# Binding a strand edge on a Hadesarchaea exosome protein

An exposed β-strand edge offers backbone hydrogen bonds, but water satisfies these too. A binder must pair with the strand while fitting the neighboring side chains, here a mixture of charged, hydroxyl-bearing and hydrophobic groups. The target is an exosome protein from a Hadesarchaea archaeon, possibly a single domain of it, and the binder is a 63-residue miniprotein. All structures here are computed, and every effect on binding is a prediction, not a measurement.

Target sequence: MRGQEGQGLTPVRLLREASVRVFVHATESEEKVREILLHLLPEGVKLTSTRLKGHFSNPIITLDAHLTEEEQVLELWRRISAGLSGVENLPQELGKRMEGSSLYLRLDKQLAAGGRFLLTEGGDAIHIRLRLGGSPSQPSEEKIRLLLREAQKEVRGPAV

Starting binder: SLPEPSQAELERVMDKIIAALIAGKKTATIRFRDKDGNRYELRGTRETDTENEFEMVLIFLGQ

The two are predicted to dock like this:
């Protein structure tokens, strides 16, 4: 079997940056929503608060985080991967979750308040974008499979 | 009553404005069209010099 051995032979810098966005509904405490994000985000990540106005009935508030350090993005990935039901199916879903070099995930916001991560298609979600790095010639599916294997290695520990 | 851009269209423009404000601009403004040809202006303003707290106003400009 050939063509599946990029894992141990190439320096792997597969995550370049991440963006996290969540909307704060008028009925919610911004501070409580900040706490949800702090459970997901590595330490030291600065949050941005934006109040959007216009002809909307209610102002829209967003909280944003932008992660550019490799260690931070990897920690975010590990937290998502460890808690995410059905994450092993991501490679089969890339057609609907990838745009360019970025993977888009939406996590159920209410479950995240309790420390659980579930992919959702609903609008009340934590929106995550992960920009992939590595070789442009390496397929995005292969990159995601490598990231999943790295997350599993952390859970099981280094055997053998 | 007034048209609105899709969430994805609005977020792409918001991202650009947020980046400019984080980089140090006190204001940033972008005009854009949605898929139906409606025209909008999104204007962002930094609320403080020290925190990343921003205000944005969306204005419909016509079709």
């Amino acid at each position: 079997m050939r063509g599946q051995e990029g894992q141990g032979l190439t320096p792997v810098r597969l995550l370049r940056e991440a963006s996290v966005r969540v909307f704060v509904h008028a009925t919610e405490s911004e501070e409580k929503v900040r706490e949800i994000l702090l459970h997901l985000l590595p330490e030291g990540v600065k949050l941005t608060s934006t109040r959007l106005k216009g002809h909307f009935s209610n102002p829209i508030i967003t909280l944003d985080a932008h992660l550019t350090e490799e260690e931070q993005v990897l920690e975010l990935w590990r937290r998502i991967s460890a808690g995410l039901s059905g994450v092993e199916n991501l490679p089969q879903e890339l057609g609907k979750r990838m745009e360019g070099s970025s993977l888009y995930l939406r996590l159920d916001k209410q479950l995240a308040a309790g420390g659980r991560f579930l992919l959702t298609e609903g609008g009340d979600a934590i929106h995550i974008r992960l920009r992939l790095g590595g070789s442009p010639s390496q397929p995005s599916e292969e990159k995601i499979r490598l990231l999943l294997r790295e997350a599993q290695k952390e859970v099981r520990g280094p055997a053998v | 009553s007034l048209p609105e851009p899709s969430q994805a269209e609005l977020e792409r423009v918001m991202d650009k404005i947020i980046a400019a404000l984080i980089a140090g601009k006190k204001t940033a403004t972008i005009r854009f069209r949605d898929k139906d040809g409606n025209r909008y202006e999104l204007r962002g303003t930094r609320e403080t010099d020290t925190e990343n707290e921003f205000e944005m106003v969306l204005i419909f400009l016509g079709q």

In the starting model, the binder's third strand and the loop before it pair with target Ser49, Arg51 and Lys53. Its first helix faces target Arg21 and Phe23, and its N-terminal loop lies against target His55 and Phe56. Each mutant is compared with the parent sequence, meaning the best design so far. Substitutions always refer to the binder.

## E11Y+V57W

For E11Y+V57W, predicted binding to the target is lower. In the helix, Tyr11 packs against target Arg21 and Phe23 but gives up the glutamate's salt bridge to Arg21. On the strand, Trp57 rests on target Lys53 and Gly54, where valine made little contact. The added aromatic surface apparently fails to repay the lost charge pair and the loss of binder Gln7's contact with Phe23.

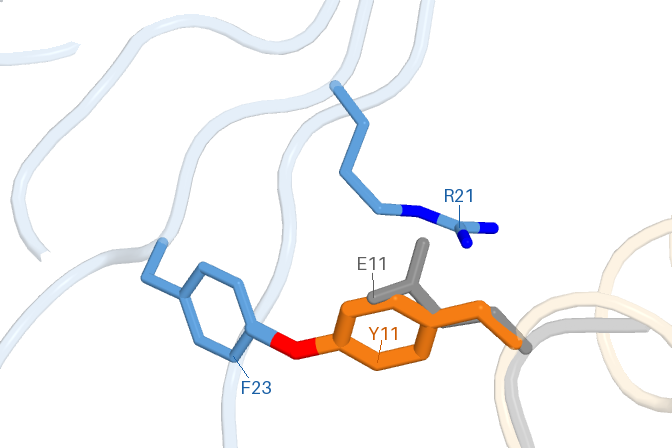
E11Y beside target Arg21 and Phe23, with the old side chain gray, the new one orange and target residues blue. Only one of the repeated predictions is pictured each time, with dashes for its possible hydrogen bonds; a bond that most other predictions lack is treated as absent in the text.

## N52L+E53Q+F54W

With N52L+E53Q+F54W in place, the target is predicted to be engaged less well than by the parent sequence. Trp54 keeps phenylalanine's contacts and Gln53 remains peripheral, but Leu52 packs on target Lys46 instead of Thr48. Binder Glu11 also loses its salt bridge to target Arg21, so the cost may lie partly away from the substitutions.

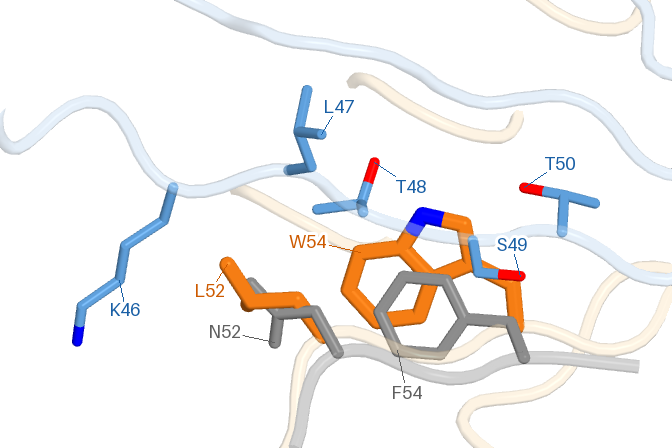
F54W and N52L with target residues Lys46 through Thr50.

## L2P+I18R

The modeled grip of the L2P+I18R variant tightens. Pro2 packs on target His55 as leucine did. Helix residue Ile18 only grazed the target, whereas Arg18 hydrogen-bonds to target Thr50 and forms a salt bridge with Asp64. These bonds plausibly outweigh the nearby positive charge of target Arg21, though the two substitutions are not tested separately. Binder Met14 also gains packing on target Leu52, while two contacts with the target's His55–Phe56 loop disappear. This mutant becomes the parent sequence.

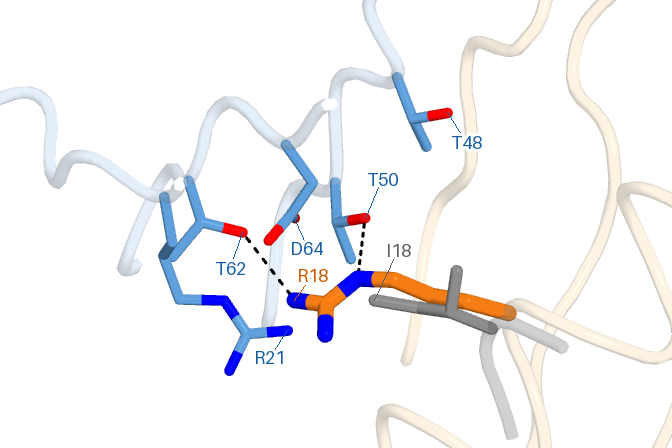
I18R among target Arg21, Thr48, Thr50, Thr62 and Asp64.

## M14R+D15N+I22L

For the helix substitutions M14R+D15N+I22L, computed binding worsens sharply. Arg14 replaces methionine's packing on target Leu52 with a positive charge near target Arg21, while neutral Asn15 drops the salt bridge to that same arginine. Both changes look electrostatically unfavorable. Leu22 stays marginal, and binder Arg18 loses its hydrogen bond to target Thr50.

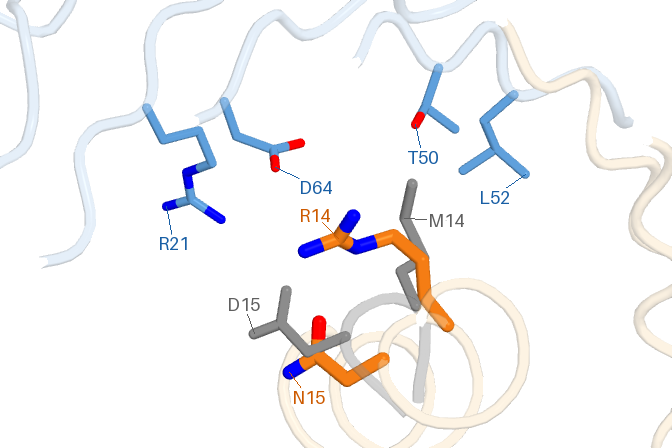
M14R and D15N near target Arg21, Thr50, Leu52 and Asp64.

## I22K+E55Y

Relative to the parent sequence, I22K+E55Y gives a poorer predicted binder. Lys22 gains a hydrogen bond to target Thr48, although binder Asn52 stops packing there. Tyr55 lies against target Arg51 and Lys53 without glutamate's salt bridge to the lysine. That loss may matter, even with a new bridge from binder Glu47 to Arg51.

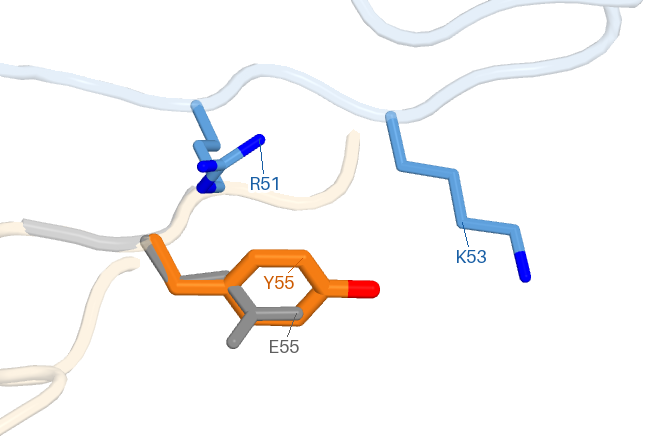
E55Y beside target Arg51 and Lys53.

## R18H+D49E+E53V

R18H+D49E+E53V takes predicted binding down. His18 retains the hydrogen bond to target Thr50 and packing on Asp64, but the shorter, mostly neutral side chain forms no salt bridge. Positions 49 and 53 make little or no contact before or after, which points toward the missing charge. Binder Met14 also leaves target Leu52.

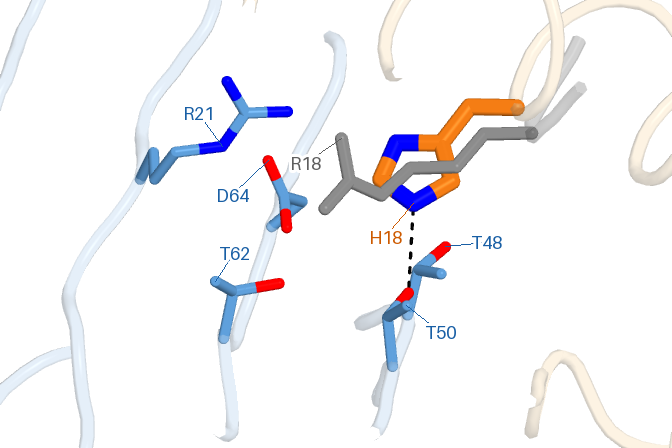
R18H among target Arg21, Thr48, Thr50, Thr62 and Asp64.

## D15Y+E55Q

For D15Y+E55Q, predicted binding is much lower. Two salt bridges go at once: Tyr15 abandons target Arg21 and merely brushes His66, while Gln55 packs on target Lys53 with no charge to offer it. Binder Arg18 also loses its bond to target Thr50.

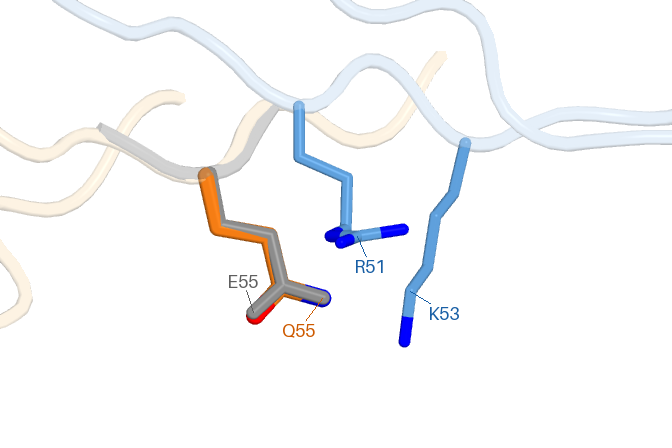
E55Q beside target Arg51 and Lys53.

## P2R+E11F+L58W

With P2R+E11F+L58W in place, modeled engagement is weaker than the parent's. Arg2 packs on target Phe56 instead of His55, and binder Glu4 loses its own Phe56 contact. Phe11 covers target Arg21 and Phe23, which glutamate only skims in this parent. Trp58 keeps the backbone bond to target Lys53 and adds packing on Gly54. These contacts single out no cause.

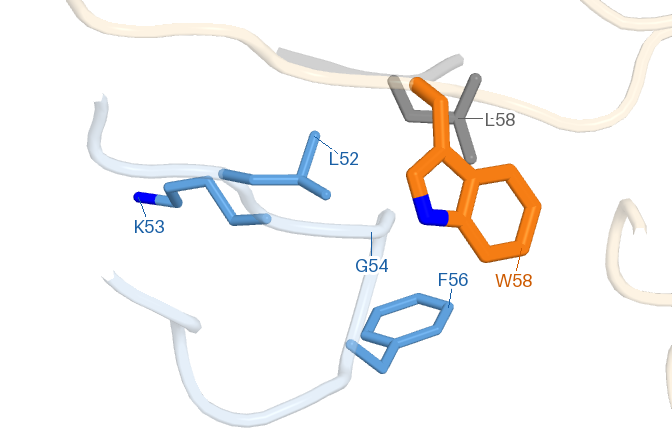
L58W with target Leu52, Lys53, Gly54 and Phe56.

## E4Q+E55D

The predicted grip of the E4Q+E55D variant stays about the same. Gln4 packs on target Phe56 as glutamate did. Asp55 switches its salt bridge from target Lys53 to Arg51, suggesting that either basic neighbor can serve as partner. Elsewhere, the binder's Thr50 gains a backbone hydrogen bond to target Lys46, and its Arg18 loses packing on target Asp64.

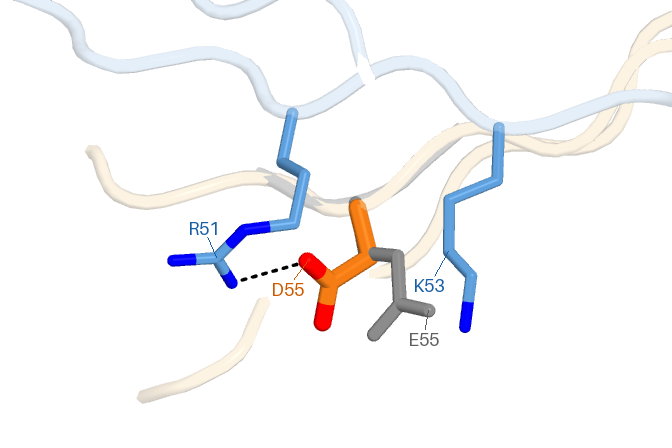
E55D beside target Arg51 and Lys53.

## P2G+L42Y+F54N

Under P2G+L42Y+F54N, computed binding worsens greatly. In the parent, Pro2 rests on target His55, Leu42 grazes target Leu52, and Phe54 packs on target Thr48 from within the paired strand. The mutant cannot be placed reliably on the target, so its contacts offer no explanation.

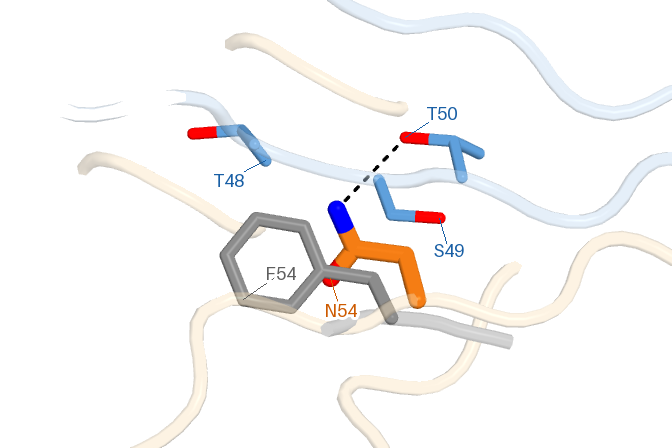
F54N with target Thr48, Ser49 and Thr50.

## I22M+F54G+F60I

Relative to the parent sequence, I22M+F54G+F60I gives a far poorer predicted binder. Again the binding mode is uncertain. Ile22 and Phe60 contribute little contact in the parent, so suspicion falls on Gly54, which removes the aromatic ring and favors β-structure poorly.

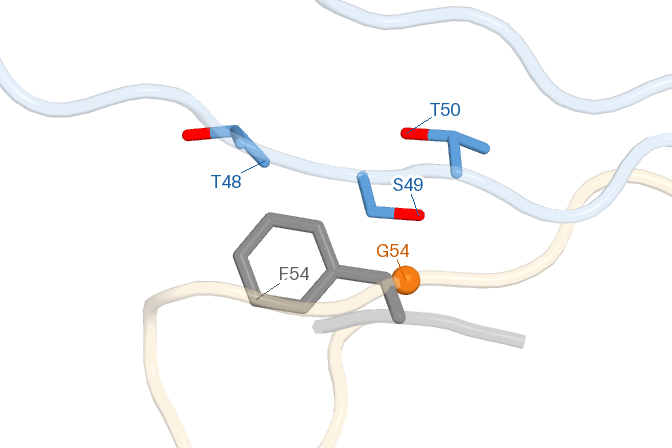
F54G with target Thr48, Ser49 and Thr50.

## P2T+F54T

P2T+F54T sends predicted binding far down. Thr2 still packs on target His55. Thr54 preserves the backbone bonds to target Ser49 and Arg51 and adds a hydrogen bond to Thr50, but neither it nor binder Asn52 now packs on target Thr48. Strand pairing seems insufficient without that cover.

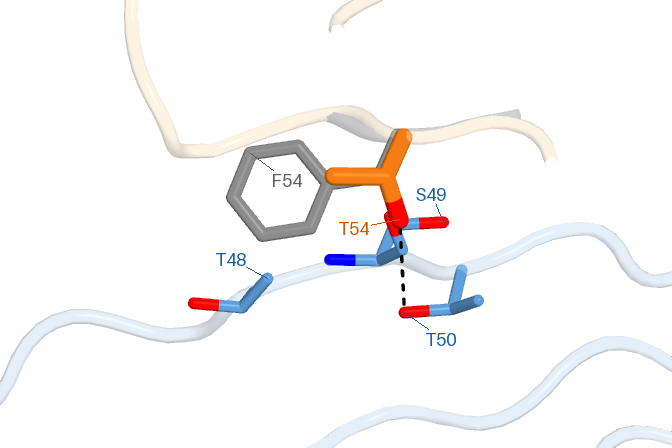
F54T with target Thr48, Ser49 and Thr50.

## L58W+F60Y

For L58W+F60Y, predicted binding is roughly steady. Trp58 keeps its backbone bond and spreads over target Leu52, Gly54 and His55. Tyr60 loses a faint His55 contact, and binder Glu4 leaves target Phe56. Gains and losses may cancel, and tryptophan appears tolerable at this end of the strand.

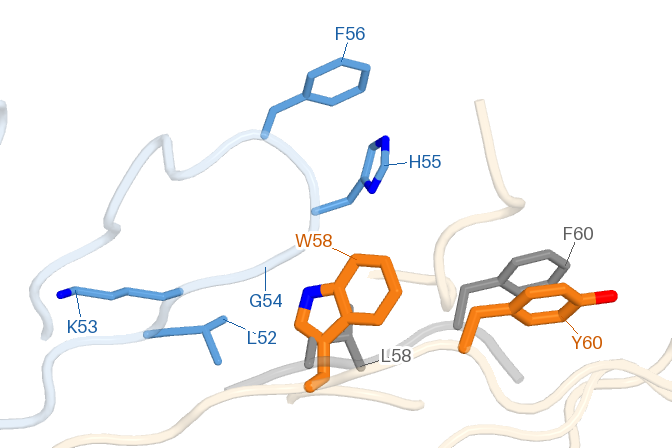
L58W and F60Y with target residues Leu52 through Phe56.

## R18P+F54R

With R18P+F54R in place, modeled engagement is far worse than the parent's. Pro18 forfeits the bonds to target Thr50 and Asp64 and probably strains the helix. Arg54 keeps the strand pairing but packs on target Thr50 instead of Thr48. The binder shifts, and the new contacts its Glu4 and Gln7 make evidently do not compensate.

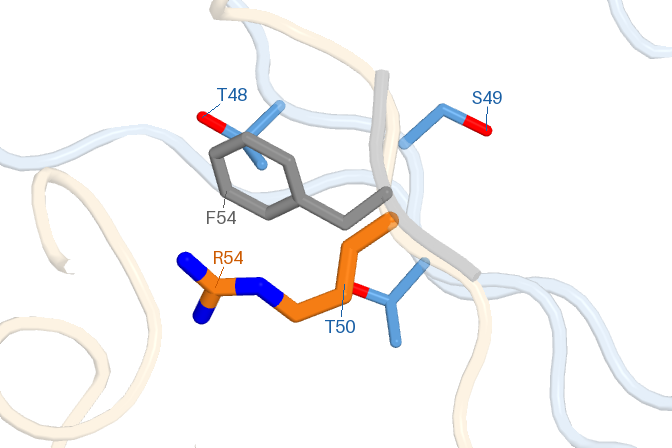
F54R with target Thr48, Ser49 and Thr50.

## E4L+E47L+E53D

The computed grip of the E4L+E47L+E53D variant tightens. Leu4 keeps the packing on target Phe56, and a hydrocarbon side chain may suit that ring better than a carboxylate. Position 47 still has no stable contact, position 53 still just brushes target Ser49, and binder Arg18 loses packing on target Asp64 while keeping the salt bridge. The contacts leave the gain largely unexplained. All three substitutions pass into the new parent sequence.

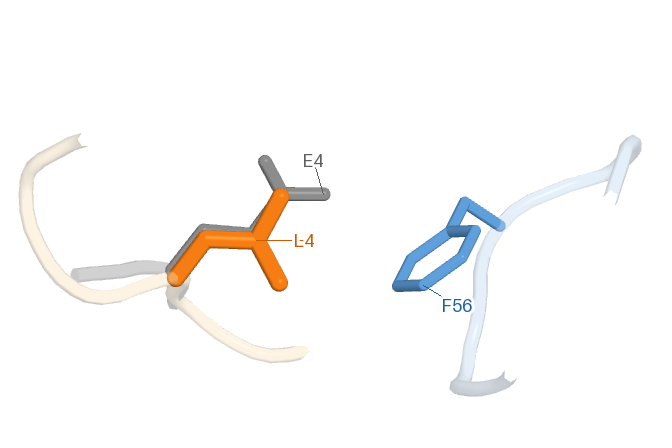
E4L beside target Phe56.

## P2E+D15E+N52Q

Following P2E+D15E+N52Q, predicted binding worsens substantially. Glu2 stays on target His55, and Gln52 adds packing on target Lys46 and a hydrogen bond to Thr48. Glu15, despite keeping the negative charge, loses the salt bridge to target Arg21. Side-chain length may therefore matter at this helix position as well as charge.

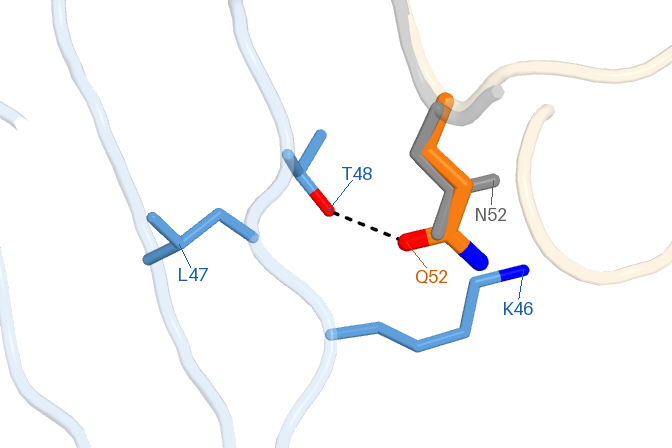
N52Q with target Lys46, Leu47 and Thr48.

## D15F+D53L

Relative to the parent sequence, D15F+D53L gives a poorer predicted binder. Phe15 trades the salt bridge to target Arg21 for packing on His66, and Leu53 settles on target Ser49. Binder Glu11, Arg18 and Phe54 gain packing too, which may soften the loss, but Arg18's hydrogen bond to target Thr50 disappears.

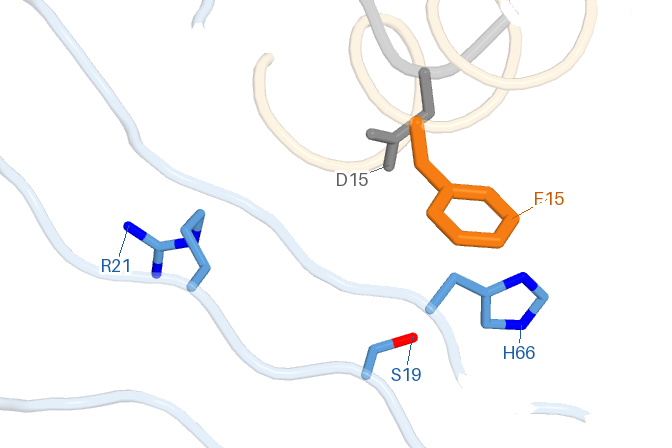
D15F near target Ser19, Arg21 and His66.

## L4G+D15Q+R18L

L4G+D15Q+R18L brings predicted binding far down. Gly4 has no side chain to lay on target Phe56, Gln15 loses the bridge to target Arg21, and Leu18 cannot reproduce the polar bonds to target Thr50 and Asp64. An extra backbone bond from binder Leu58 to target His55 seems small recompense.

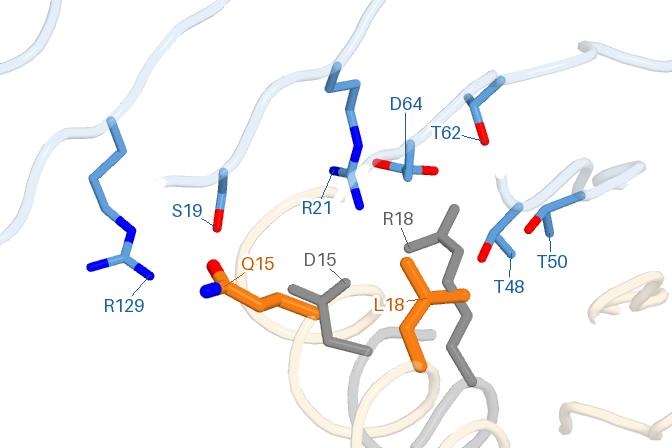
R18L and D15Q near target Arg21, Thr50, Asp64 and their neighbors.

## The resulting design

The best design carries L2P+E4L+I18R+E47L+E53D. It is predicted to bind far better than the starting binder, with a confidently modeled interface.

Final binder: SPPLPSQAELERVMDKIRAALIAGKKTATIRFRDKDGNRYELRGTRLTDTENDFEMVLIFLGQ

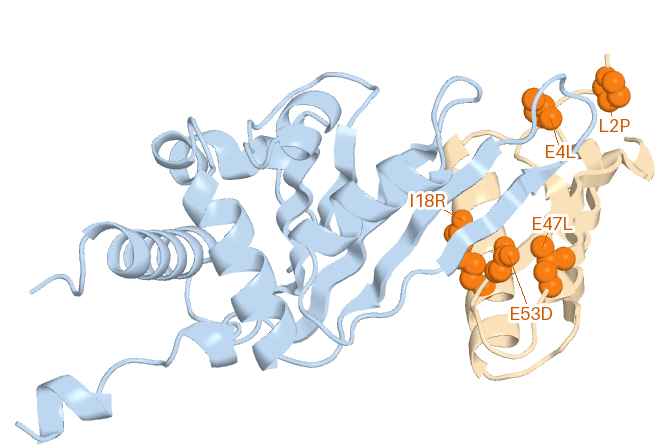
The final complex, with the target pale blue, the binder pale orange and side chains that differ from the start as orange spheres.

## What this target wants

The predictions favor a binder strand paired with target Ser49, Arg51 and Lys53 through the backbone of positions 52, 54, 56 and 58. Binder Phe54 and Asn52 cover target Thr48, while Met56 and Met14 pack on target Thr50 and Leu52, respectively. Every mutant replacing Phe54 fares worse, with the tryptophan mutant suffering least. At the N-terminal loop, nonpolar Pro2 and Leu4 rest on target His55 and Phe56.

Around this pairing, the models favor matched charges: binder Asp15, supported by Glu11, against target Arg21; binder Arg18 reaching target Asp64 and Thr50; and an acid at position 55 for target Lys53 or Arg51. They disfavor small or polar residues at 54, a positive charge at 14, any tested replacement of Asp15, and trading salt bridges for aromatic bulk. Because every mutant combines substitutions, these preferences for individual positions remain inferences.